Mutational analysis of a minibinder against a DUF3870 protein

The target was the DUF3870 domain-containing protein from Staphylococcus felis.

Target sequence: MRQEDQVYLIVVGFAHLPKGTPLYEVHKYIASVLKVNTNNHTIVDASFNYLLPLTNEFITTLIKNYKVTDGLEPISKIIEKHYVATEQKALIQSLNACFERYYEHCKKHKITFNH

Starting binder sequence: SKSAPEIVDEAVDELTENGLSNKEMIEMIEAAISRLSKMDNSEEVKQLLEILRAILKVVKSQQ

Computed backbone of the complex, before any changes:
Amino acid sequence: MRQEDQVYLIVVGFAHLPKGTPLYEVHKYIASVLKVNTNNHTIVDASFNYLLPLTNEFITTLIKNYKVTDGLEPISKIIEKHYVATEQKALIQSLNACFERYYEHCKKHKITFNH
Amino acid sequence: SKSAPEIVDEAVDELTENGLSNKEMIEMIEAAISRLSKMDNSEEVKQLLEILRAILKVVKSQQ
């Protein structure tokens, strides 16, 4: 298997916390950053600007190896089940923005999904 | 002149769209960090710097 044939893509998805929450008053801008293997469309790494290091590692572990091409729903269900926090919806929104950016890139460069 | 959010939006777009090598991605994000670090020390700029550092962490991470 040839490593030089792998192509990684970095996608960034922004979201805003709901107004009136304590985190909104501190973090108006939140972002999820995904590294995606475009050969198999899987998440290989992630980072989140607004999560503590241990929480960042936990969420990354939950979503790692999922195929972006399978849609957001499997990941949103896992996050909803395992991560009960006030920023849960914002996290899911920012991940949705990452997925949409990935889809736009694939469409522009004619990268096909398996049906 | 470009605002801090505009600098970050442009860096994000270039990162995704221009087929950059890992080295080129690092250099571009570090340049954006340098530009924002010279701006005012507002909460907006601090948060945008956090985003750029989160991006840099992922770009630098081992595969």

All structures and binding effects described here were computed, and remain estimates until tested experimentally.

(1) E44S+Q47F+V58T altered helix 3 of the starting binder, the initial template. Binder E44 had hydrogen-bonded to target Y29, Q47 to the backbone of target V26, K28 and Y29, and V58 had packed against target V33, K35, A46 and S47. The variant ranked far lower and was discarded. S44 made no stable contact, F47 lay against target H27, Y29 and N49, and T58 hydrogen-bonded to target S47 but left A46. Lost hydrogen bonds to the target loop may have contributed, although no mutation was isolated.

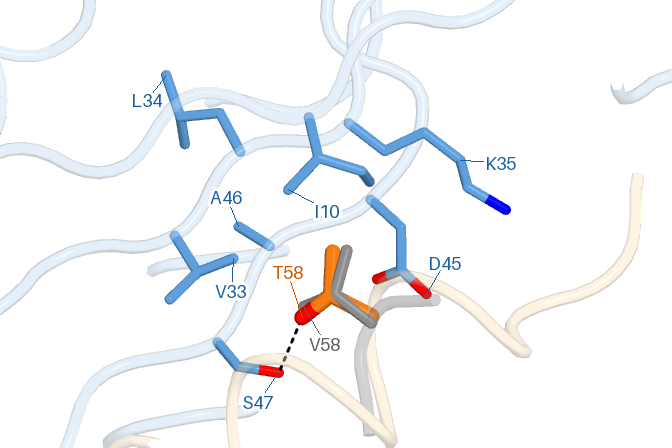
V58T near target V33, K35, A46 and S47, with the old side chain in gray, the new one in orange and target residues in blue. Only one of the repeated predictions is pictured each time, with dashes for its possible hydrogen bonds; some don't hold up in repeat predictions, and the text doesn't count them.

(2) V8F+L48W enlarged binder V8, which had grazed target F14 from helix 1, and L48, which had rested on target Y29 from helix 3. The pair was predicted to be strongly deleterious and was dropped. No reliable binding pose emerged, possibly because the added aromatic bulk could not be accommodated.

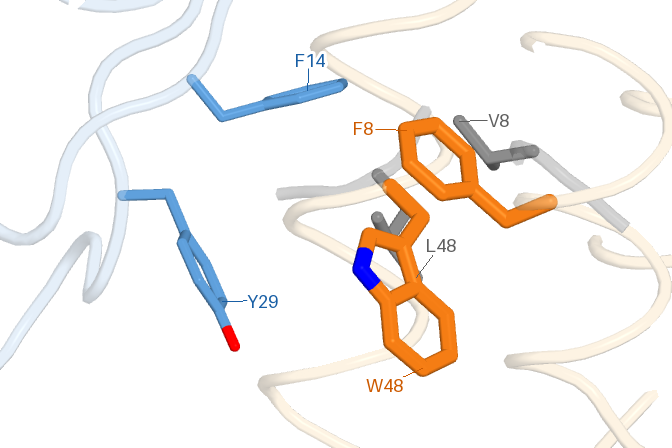
V8F+L48W with target F14 and Y29.

(3) D13N removed a helix 1 charge that had formed a salt bridge with target R101. The mutation was predicted to be neutral, and the template kept D13. N13 hydrogen-bonded to the same arginine, suggesting that an uncharged polar partner was sufficient here.

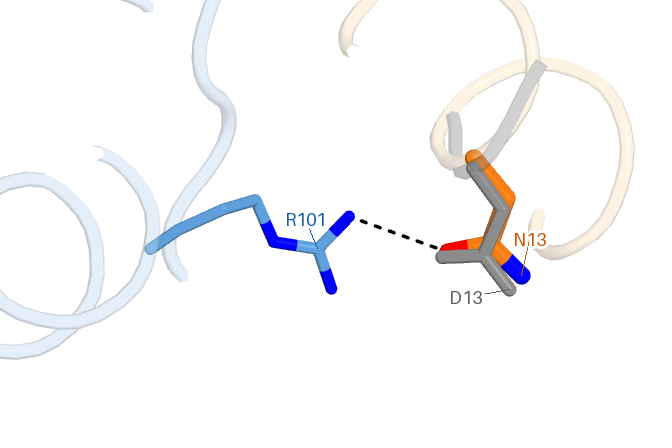
D13N beside target R101.

(4) Q47Y replaced the helix 3 glutamine that had hydrogen-bonded to the backbone of target V26, K28 and Y29. It was predicted to weaken binding and was not retained. Y47 packed against target H27 and Y29 but kept only the backbone bond to Y29, and binder E44 lost its hold on that residue. An amide, which both donates and accepts hydrogen bonds, probably matched this loop better than a bulky ring.

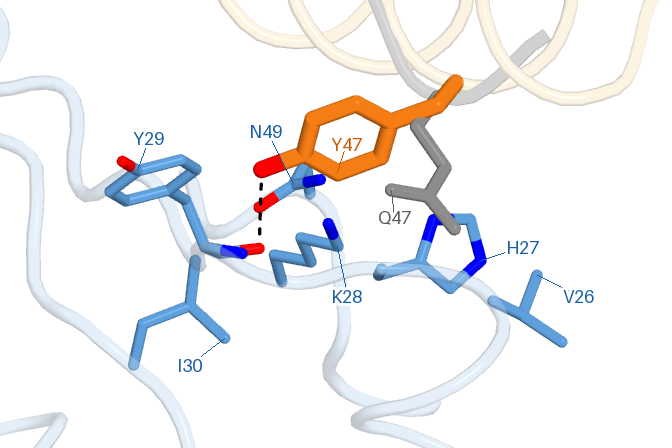
Q47Y with target V26, H27, K28 and Y29.

(5) I51L+V58R+S61I changed helix 3 and the binder's tail. I51 had contacted target F14, Y29, A31 and N49, V58 had covered target V33, K35, A46 and S47, and S61 had hydrogen-bonded to target D45. The variant ranked far worse and was rejected. It could not be placed confidently on the target. A long, charged arginine in a compact site beside target K35 was one plausible cause, but the other mutations could not be excluded.

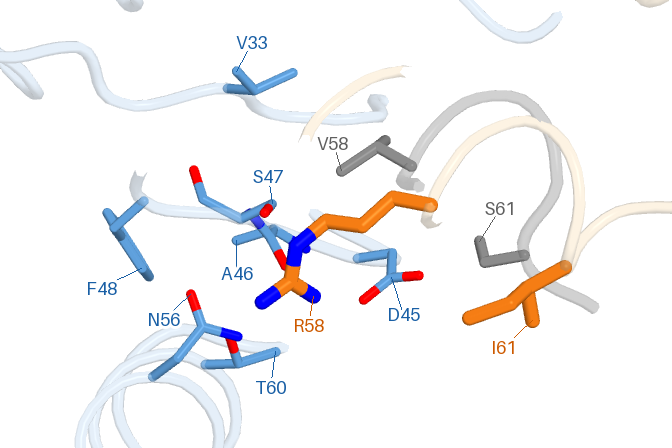
V58R+S61I overlaid on the template pose, near target V33, D45, A46 and S47.

(6) S21T+A54V changed binder loop residue S21, which had lacked a stable target contact, and A54 in helix 3, which had touched target N49. The variant was predicted to strengthen binding and became the template. V54 reached target V33 and S47 as well as N49, and the T21 backbone hydrogen-bonded to target Q6. Valine may have filled space over the target strands that alanine left open, though either mutation could have supplied the gain.

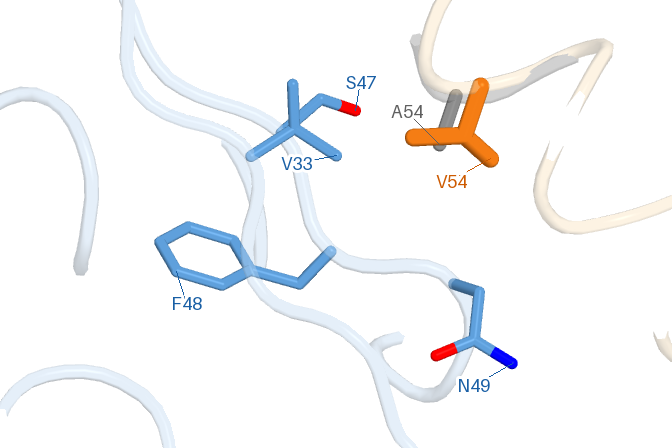
A54V among target V33, S47, F48 and N49.

(7) G19N+M25L altered two binder residues with marginal contacts: loop residue G19 near target Q6, and M25 of helix 2 near target Y8 and I10. The pair was predicted to diminish binding sharply and was set aside. N19 only brushed target R2, and L25 had no persistent partner. These small contact changes did not explain so large an effect.

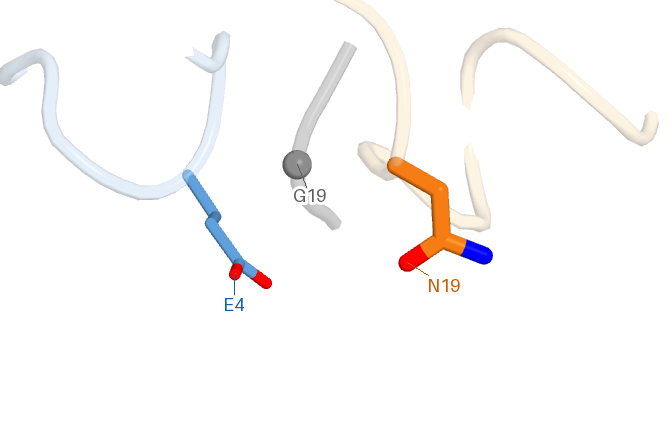
G19N near target E4, with the template binder overlaid on the variant's pose.

(8) V12A shortened a binder helix 1 residue that had packed against target V12 and F14. The variant ranked higher and was adopted as the template. The pose shifted, with A12 touching target V12 and R101. Binder V8 and D9 now met target F14, and D9 formed a salt bridge with target R101, although helix 3 lost some packing. The smaller side chain probably let helix 1 settle more favorably against the target.

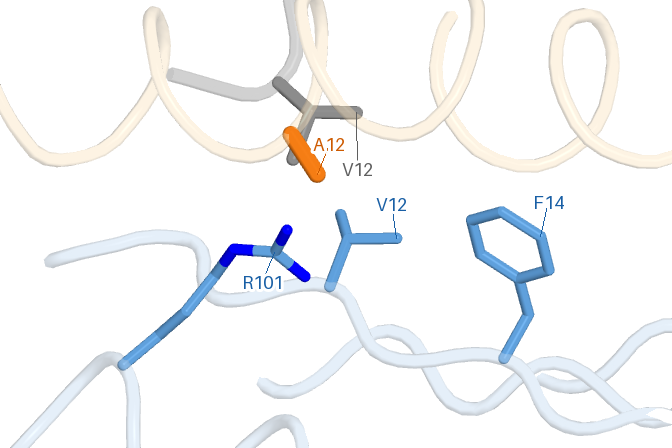
Binder V12A with target V12, F14 and R101.

(9) D13N+Q47F+L48F changed binder residues that had, respectively, paired with the charge of target R101, bonded to the backbone of target K28 and Y29, and leaned on target Y29. The combination was predicted to be strongly deleterious and was not kept. N13 hydrogen-bonded to target R101, F47 merely packed against target Y29, and F48 moved to target F14. Since D13N alone had appeared neutral on an earlier template, the phenylalanines were the likelier cause, consistent with the other aromatic replacements at these positions.

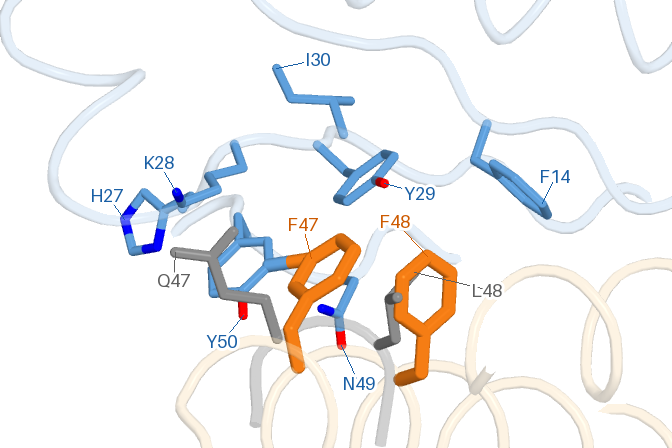
Q47F+L48F near target F14, H27, K28 and Y29.

(10) V59A trimmed a helix 3 side chain that had contacted target I10. It ranked lower, leaving the template unchanged. A59 still touched target I10 and gained a backbone hydrogen bond to target K35, but the pose moved, separating binder D9 from target F14 and binder V54 from target F48. Other contacts formed in exchange, so the reason remained unclear.

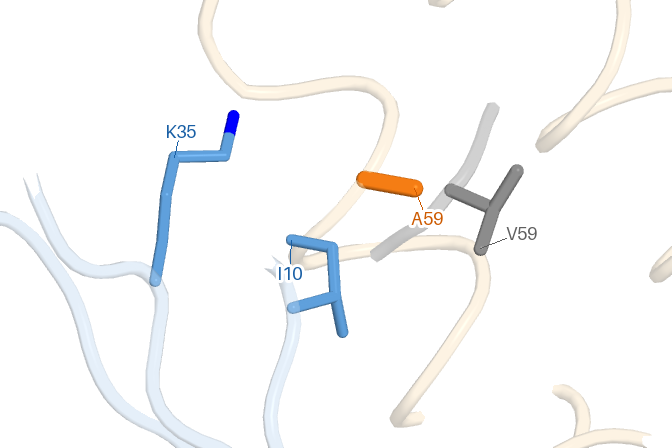
V59A with target I10 and K35.

(11) L15M+E17L modified helix 1, where L15 had lightly touched target L9, I10 and V12 and E17 had formed a salt bridge with target K108. The variant was predicted to weaken binding greatly and was discarded. M15 remained peripheral, while L17 packed against target E104 and H105 and bonded to K108 through its backbone. Loss of the charge pair was a plausible explanation, though E17L was not tested alone.

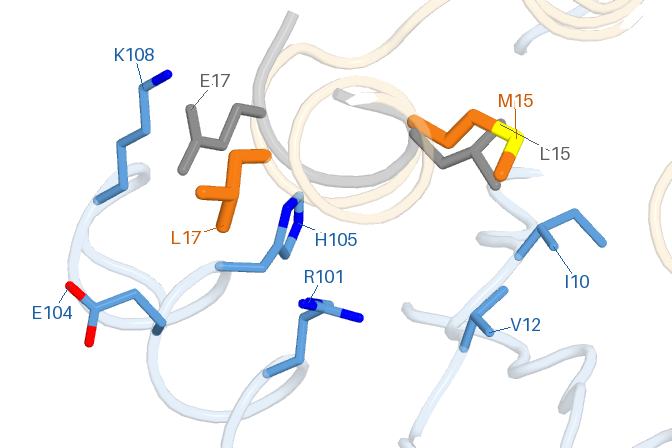
L15M+E17L with target I10, V12, E104, H105 and K108.

(12) T16A+G19I+V59A spanned helix 1, the following loop and helix 3. Binder T16 had packed against target L9 and V11 and made a backbone bond to target H105, G19 had lacked a stable partner, and V59 had touched target I10. The variant was predicted to boost binding and became the template. In a shifted pose, I19 lay against target Q6, V7 and T38, A16 met target R101 while keeping the H105 bond, and the A59 backbone bonded to target K35. The backbone of binder E17 also reached target H105 and H109. Because V59A alone had ranked lower, the gain probably involved the new loop packing, the smaller residue at position 16, or both.

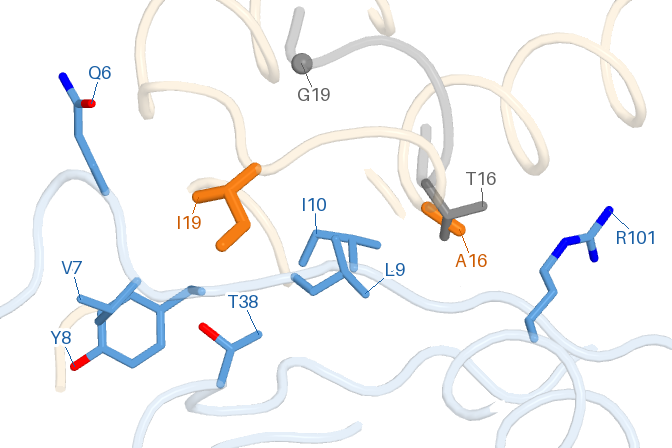
T16A+G19I near target Q6, V7, L9, T38 and R101.

(13) A12D+I19M+S61Y replaced binder A12, which had rested on target V12, I19, which had covered target Q6, V7 and T38, and S61, which had hydrogen-bonded to target K35 and D45. The variant ranked far lower and was dropped. No dependable pose was obtained. Placing a carboxylate against hydrophobic target V12 could have been costly, as could crowding the serine's polar site with a ring.

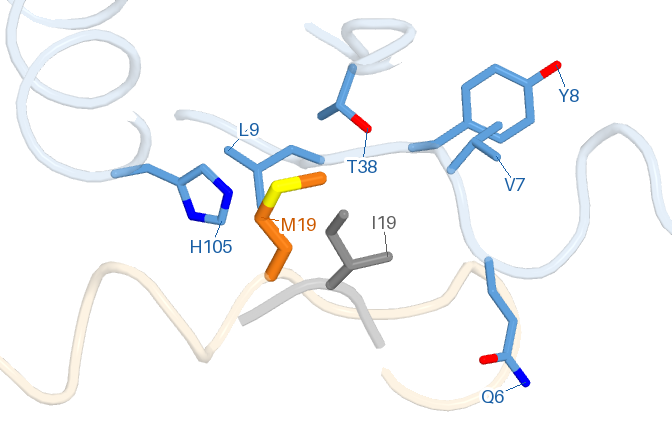
I19M overlaid on the template pose, near target Q6, V7 and T38.

(14) E50N changed a helix 3 glutamate that had no lasting target contact in this template. It ranked about the same, and E50 was retained. N50 only skimmed target N49, and contacts elsewhere were both gained and lost, suggesting that this position contributed little directly.

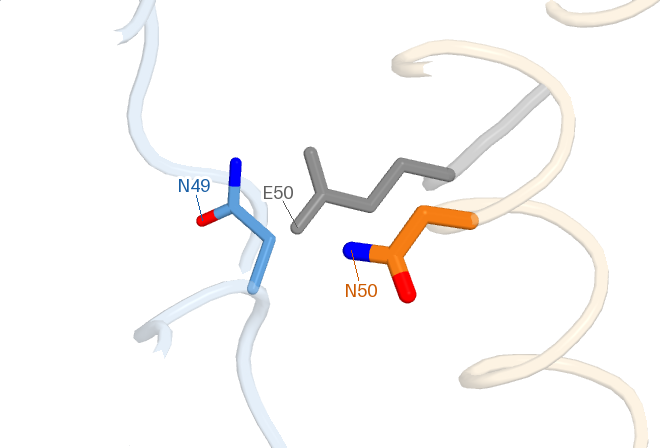
E50N beside target N49.

(15) L15P+E50D altered binder L15, which had packed against target I10, together with the unengaged E50. The pair was predicted to diminish binding severely and was rejected. The complex could not be modelled with confidence. Proline lacks the backbone NH needed for helical hydrogen bonding, and position 50 had tolerated asparagine, so disruption of helix 1 was the likelier cause.

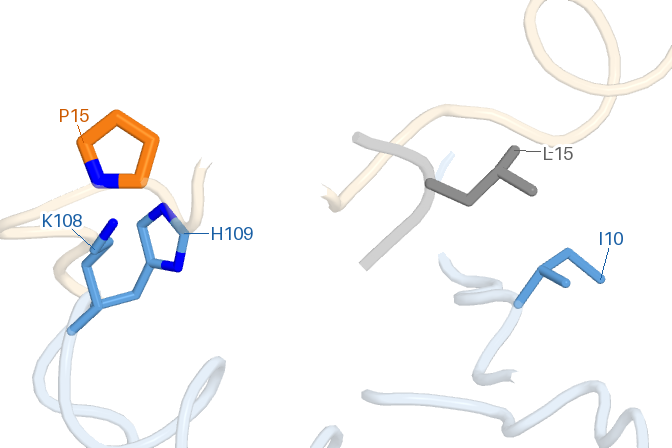
L15P overlaid on the template pose, with target I10, K108 and H109.

(16) E44M+S61D changed binder E44, by then only grazing target Y29, and S61, which had hydrogen-bonded to target K35 and D45. The variant ranked far worse and was not adopted. M44 found no stable partner, and D61 sat close to the like charge of target D45. The pose shifted, and binder E17, N18 and I19 each lost a contact. Repulsion between the aspartates was a likely contributor, although it was not isolated.

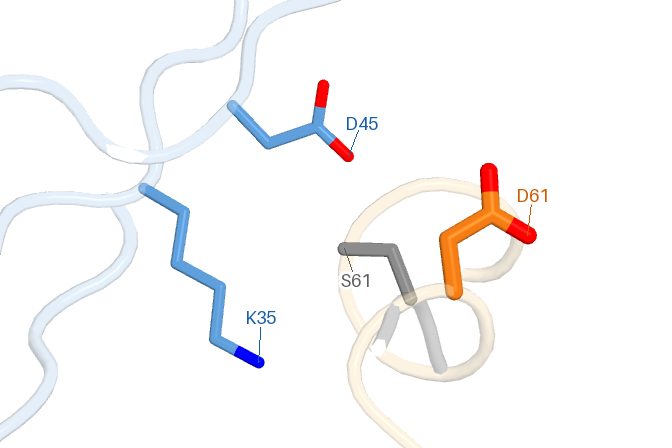
S61D with target K35 and D45.

The best design overall was variant 12, which carried V12A+T16A+G19I+S21T+A54V+V59A. It ranked far better than the starting binder, and its interface was predicted with confidence.

Final binder sequence: SKSAPEIVDEAADELAENILTNKEMIEMIEAAISRLSKMDNSEEVKQLLEILRVILKVAKSQQ

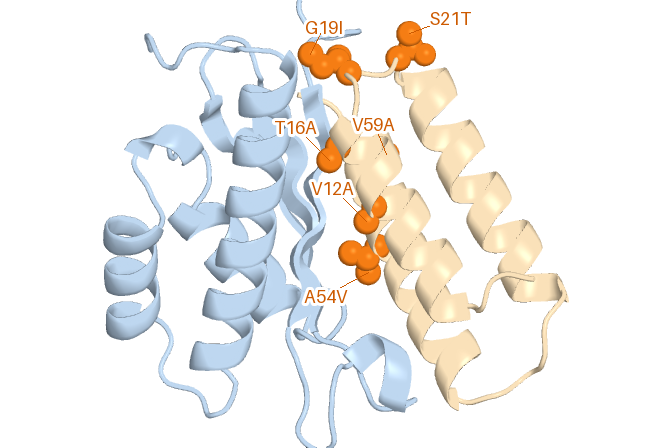
The final complex, with the target in pale blue, the binder in pale orange and side chains that differ from the start as orange spheres.

Taken together, the predictions favored aliphatic side chains over the target strands: binder I51, V54, I55 and V58 covered the surface around target V12, F14, A31, V33 and S47. In helix 1 they favored alanine at position 12, with V8 and L15 contacting target F14 and I10. Alanine at 16, isoleucine at 19, threonine at 21 and valine at 54 were supported only in combinations, and alanine at 59 was unfavorable alone.

Around this core, the favored design kept complementary polar groups: binder D9 and D13 facing target R101 (with asparagine tolerated at 13), E17 facing target K108, Q47 bonding to the backbone at target K28, and a small, uncharged S61 bridging target K35 and D45. The predictions argued against aromatic residues at binder position 47. With less certainty, because the mutations came in groups, they also disfavored rings at 8, 48 or 61, acids at 12 or 61, proline at 15, loss of the acid at 17, and polar or charged residues at 58.